The target was bacterial large ribosomal subunit protein uL18: MNQDKSIRRITRTRAKTKGTQERPRLSVFRSNKFIYGQIINDEKGNTLIGVSEKELSDKKMNKTEKAKELGKIIAGNAKKKKINKVVFDRGGYAYHGRVKAFAEGAREGGLDF

The starting antibody Fv, with each chain numbered sequentially, was: VH: QVQLQESGPGLVKPSETLSLTCTVSGFDIGMYNSHWVRQAPGKGLEWLGVIGILGGTEYNTPFTSRLTISVDTSKNQFSLKLSSVTAADTAVYYCARSEFLAFDHWGQGTLVTVSS VL: EIVLTQSPDFQSVTPKEKVTITCRASQSVERFLHWYQQKPDQSPKLLIKHGNQLASGIPSRFSGSGSGTDFTLTINSLEAEDAATYYCQQTHSNPPTFGQGTKLEIK

All structures and outcomes came from comparing computer-predicted complexes, and none was measured.

The first trial changed heavy-chain L to I at position 54 and F to Y at position 100, and modeling suggested far looser binding than for the start, which remained the parent. Heavy-chain L54 had rested against target L56, while heavy-chain F100 had covered target strand residues Y36, Q38, G50, V51 and S52. The variant could not be placed reliably. Burying an added hydroxyl may have been costly, but either mutation could have been responsible.

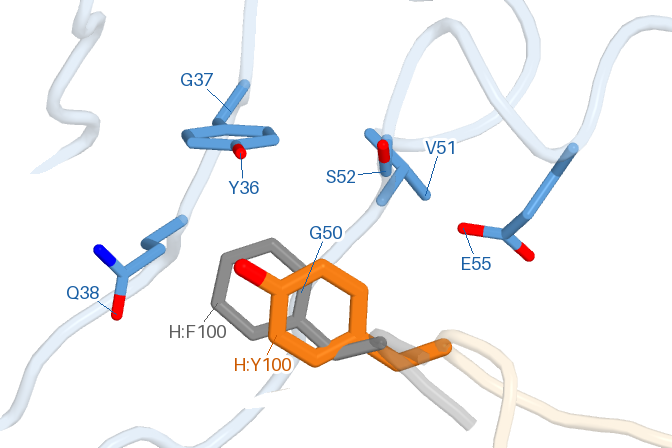
Heavy-chain F to Y at position 100 near target Y36, Q38 and V51, with the old side chain gray, the new one orange and target residues blue. Throughout, dashed lines are the polar contacts of just the one model drawn; only those that persist from model to model count as bonds in the text.

Heavy-chain L to F at position 54 came with light-chain F to V at position 32, and the predicted consequence was a large loss. No dependable complex emerged. Light-chain F32 had lain against target F34 and Y36, an aromatic patch that valine would probably cover less well.

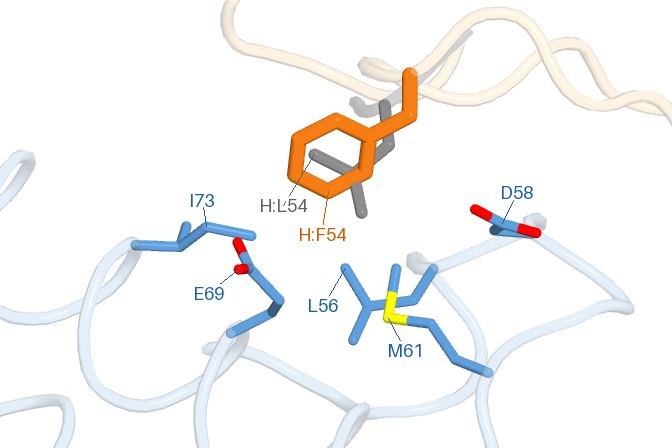
Heavy-chain L to F at position 54 near target L56, M61 and I73.

For heavy-chain L to W at position 54 with light-chain H to E at position 92, computed binding fell far below the parent's. Light-chain H92 had touched target F34, which might make a poor neighbor for a carboxylate, but the new geometry was too uncertain to tell.

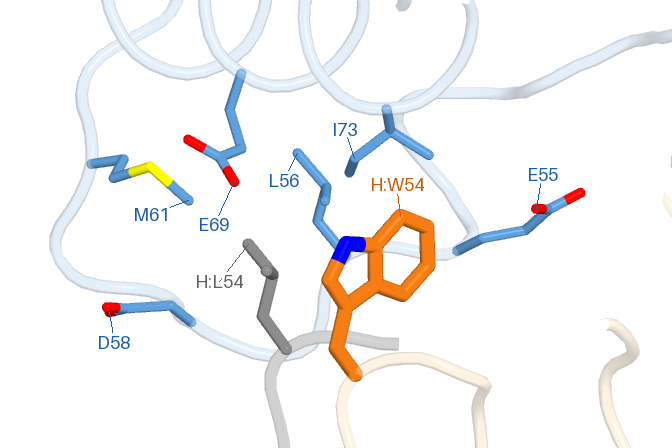
Heavy-chain L to W at position 54 near target L56, E69 and I73.

Pairing heavy-chain L to W at position 54 with G to Q at position 56 was likely a major setback. Heavy-chain G56 had only grazed target S57. Both mutations enlarged CDR-H2 side chains, so crowding was plausible, although no trustworthy model showed it.

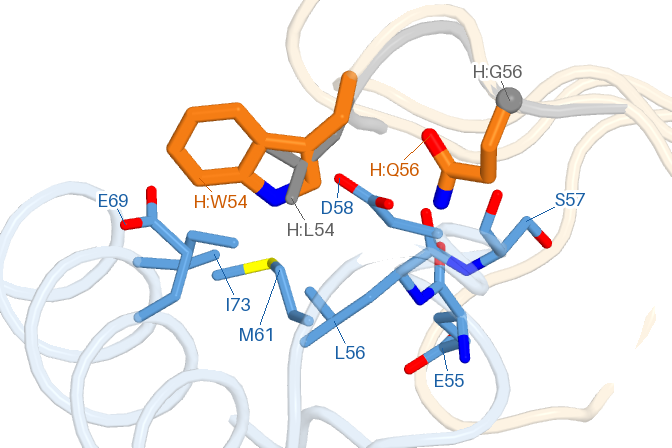
Heavy-chain L to W at position 54 and G to Q at position 56, overlaid on the parent's pose near target L56 and S57.

The variant with heavy-chain G to D at position 52 and L to A at position 54 showed much poorer predicted binding. Its placement was unresolved. Heavy-chain G52 had brushed target E55 and S57, so aspartate may have brought two acids together, while alanine offered target L56 less surface.

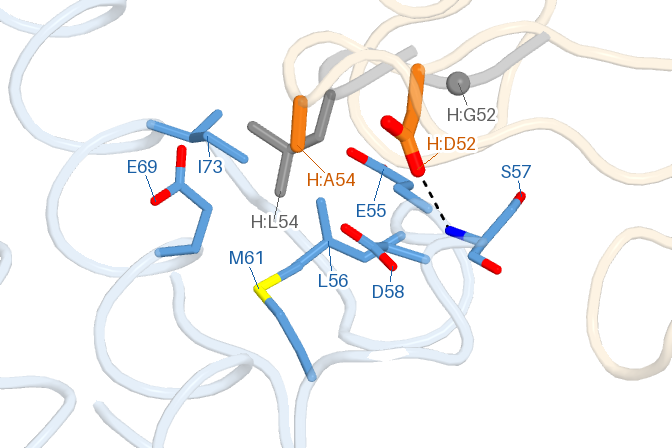
Heavy-chain G to D at position 52 and L to A at position 54 near target E55, L56 and S57.

Computed against the parent, heavy-chain N to K at position 33 with light-chain R to Y at position 31 was strongly negative for binding. Heavy-chain N33 had sat against target E55, and light-chain R31 had skimmed target Y36 and Q38. Lysine may have been too long despite its complementary charge, but there was no reliable structure to check.

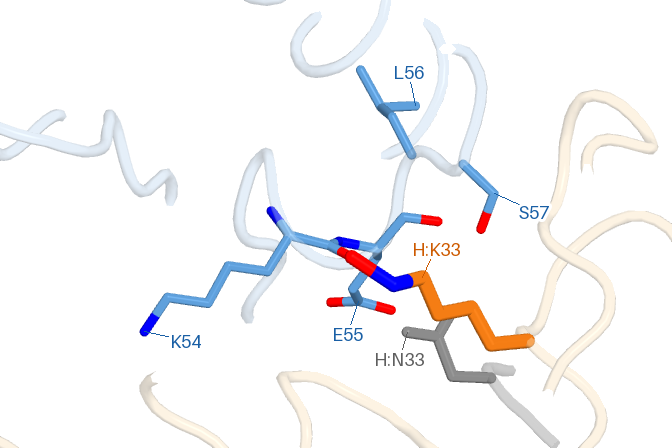
Heavy-chain N to K at position 33 near target K54 and E55.

Modeling suggested that heavy-chain I to Y at position 53 with E to Y at position 99 greatly loosened binding. Heavy-chain I53 had shared a backbone hydrogen bond with target E55, and heavy-chain E99 had lightly touched target E55 and K81. The variant found no convincing arrangement, perhaps because the rings crowded that region.

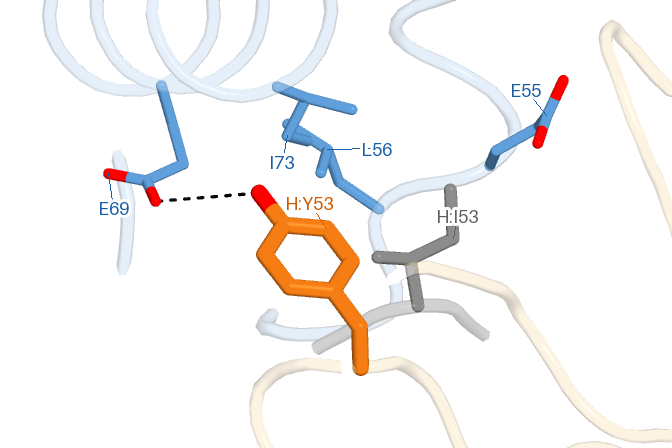
Heavy-chain I to Y at position 53 near target E55, L56 and I73.

Heavy-chain N to A at position 33 was tried alone, and the predicted consequence was a gain in binding. Alanine kept the contact with target E55. Meanwhile heavy-chain I53 gained packing against target E55 and L56, plus a backbone hydrogen bond with L56. The smaller residue probably let CDR-H2 settle closer. This variant became the parent.

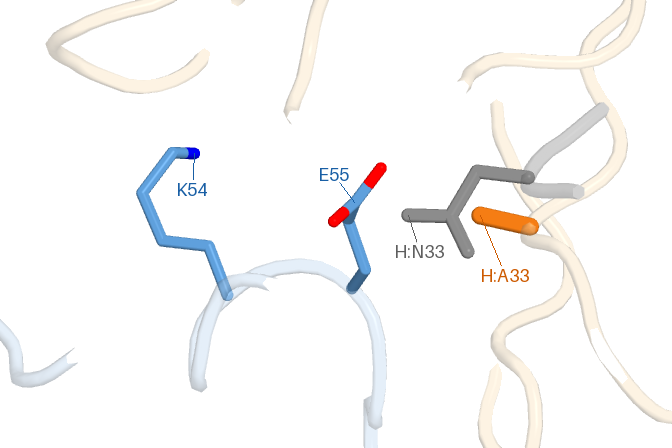
Heavy-chain N to A at position 33 near target K54 and E55.

For heavy-chain G to S at position 30 with light-chain T to Y at position 91, computed binding improved on the parent's, and both were carried forward. Heavy-chain position 30 still made no lasting contact, and light-chain position 91 still only grazed target K54. That lysine exchanged a hydrogen bond with light-chain N94 for one with the light-chain H92 backbone. These contacts did not clearly explain the gain.

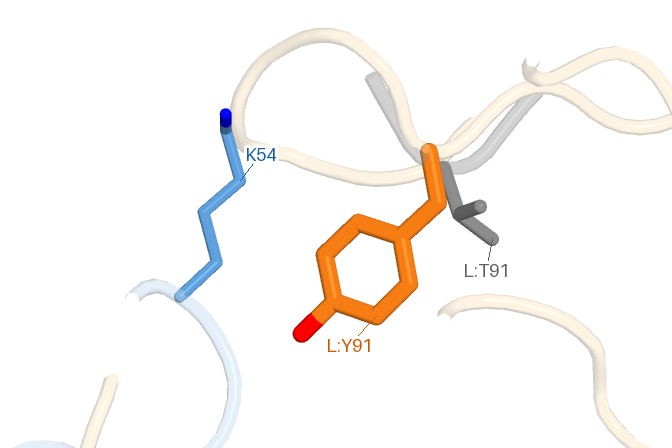
Light-chain T to Y at position 91 near target K54.

Heavy-chain I to L at position 53 with F to L at position 100 was likely an improvement, and both entered the parent. Heavy-chain L53 reached target V51 and kept E55 and I73, but lost L56. Heavy-chain L100 retained most strand contacts, giving up target S52 and a backbone hydrogen bond with G50. Heavy-chain D28 regained a salt bridge with target K80, and heavy-chain M31 shifted from target I73 and G76 to N77 and K80. The heavy chain may have seated better overall, though neither mutation could be credited alone.

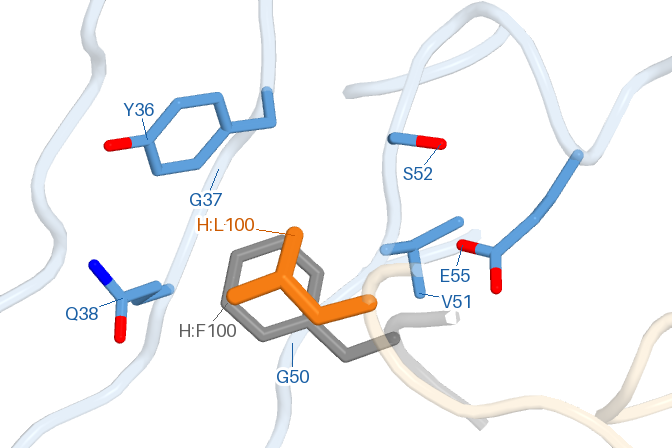
Heavy-chain F to L at position 100 near target Y36, Q38, G50 and V51.

The variant with heavy-chain S to G at position 30 and E to D at position 58 showed essentially unchanged predicted binding and was not kept. Glycine lost a faint contact with target K80. Heavy-chain D58 replaced packing against target S57 and K59 with a hydrogen bond and a salt bridge, respectively. Competition from water may have limited their value.

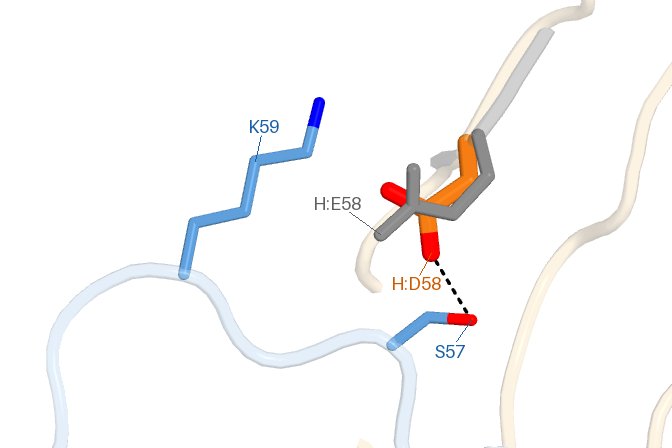
Heavy-chain E to D at position 58 near target S57 and K59.

Computed against the parent, heavy-chain G to I at position 55 with E to R at position 99 was sharply negative for binding. Heavy-chain G55 had lacked a stable contact, while heavy-chain E99 had lain against target G50. Loop strain or crowding was possible, but the variant could not be positioned with confidence.

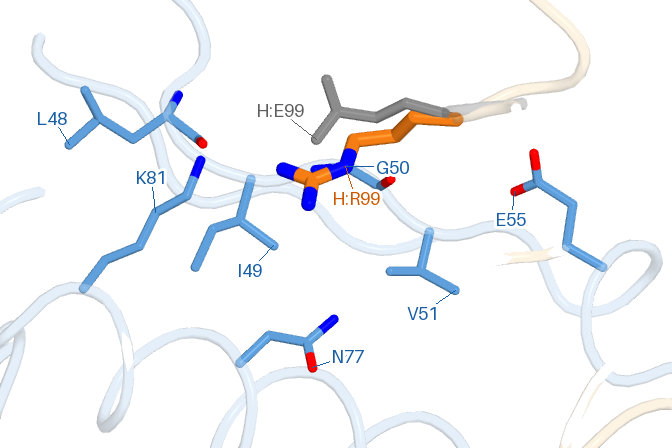
Heavy-chain E to R at position 99, overlaid on the parent's pose near target G50, E55 and K81.

The modeled complex suggested that light-chain Y to T at position 91 with H to R at position 92 left binding about the same, so the parent stayed. Threonine traded packing against target K54 for a backbone hydrogen bond. Arginine lost histidine's hydrogen bond to target N32 and touched target K33 despite their like charges. A few other contacts also disappeared, so the changes were either minor or offsetting.

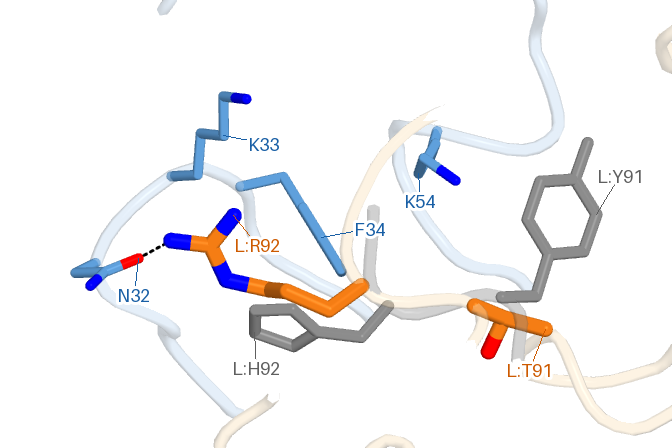
Light-chain Y to T at position 91 and H to R at position 92 near target N32, K33 and K54.

For light-chain H to V at position 92 alone, predicted binding was roughly level with that of the parent, which was retained. Valine packed against target K33 and F34, while hydrogen bonds to target N32 and, from light-chain S93, to target K33 vanished. The added packing, or a new hydrogen bond from heavy-chain E58 to target S57, may have compensated.

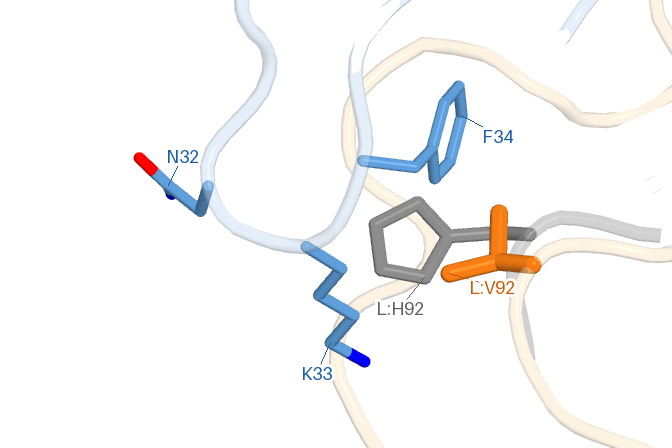
Light-chain H to V at position 92 near target N32, K33 and F34.

Heavy-chain A to D at position 33 with light-chain N to P at position 94 was likely a severe setback. No credible complex was obtained. Aspartate may have repelled target E55, which alanine had touched, and proline may have distorted CDR-L3 where asparagine had brushed target K54.

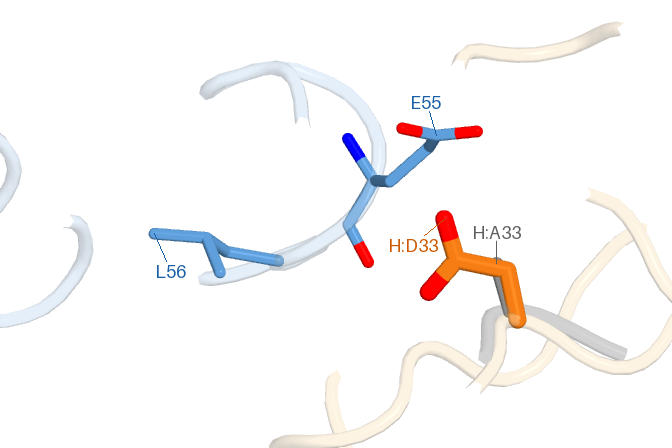
Heavy-chain A to D at position 33, overlaid on the parent's pose near target E55 and L56.

The variant with heavy-chain S to R at position 98 and light-chain S to D at position 93 showed far poorer predicted binding. The serines' hydrogen bonds to target E55 and K33, respectively, became salt bridges, and arginine also engaged target K54. However, backbone hydrogen bonds from heavy-chain L54 to target L56 and from heavy-chain L101 to target E55 were lost, as was the latter leucine's contact with target S52. The new charge pairs may have cost the loops their close fit.

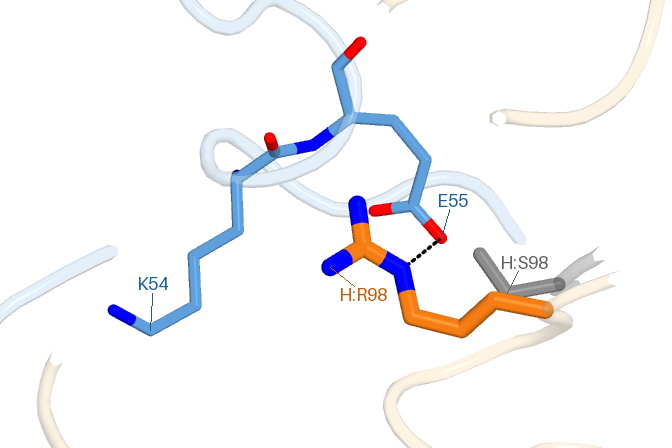
Heavy-chain S to R at position 98 near target K54 and E55.

The best design came from the tenth trial and was predicted to bind far better than the start. It carried heavy-chain S30, A33, L53 and L100 and light-chain Y91: VH: QVQLQESGPGLVKPSETLSLTCTVSGFDISMYASHWVRQAPGKGLEWLGVIGLLGGTEYNTPFTSRLTISVDTSKNQFSLKLSSVTAADTAVYYCARSELLAFDHWGQGTLVTVSS VL: EIVLTQSPDFQSVTPKEKVTITCRASQSVERFLHWYQQKPDQSPKLLIKHGNQLASGIPSRFSGSGSGTDFTLTINSLEAEDAATYYCQQYHSNPPTFGQGTKLEIK

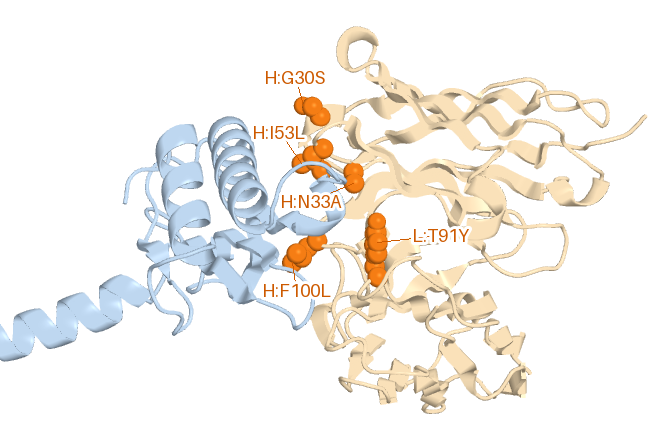
The final complex, with the target pale blue, the binder pale orange and side chains that differ from the start as orange spheres.

Overall, the predictions favored a close fit around target E55, with a small residue at heavy-chain position 33 and hydrogen bonds from heavy-chain S98 and the backbone of L100 and L101. That alanine was the only mutation shown to help on its own. Leucines suited heavy-chain positions 53 and 54, against target V51, L56 and I73, and positions 100 and 101, across target Y36, G50 and S52. At the edges, the favored design set light-chain F32 against target F34 and Y36, and heavy-chain D28 against target K80. Heavy-chain positions 30 and 58 and light-chain positions 91 and 92 appeared more tolerant.

The predictions disfavored adding bulk or charge near target E55, even when a salt bridge formed, and disfavored every variant that replaced heavy-chain L54 or a CDR-H2 glycine. Those losses all came from paired mutations, so the blame at any single position remained an inference.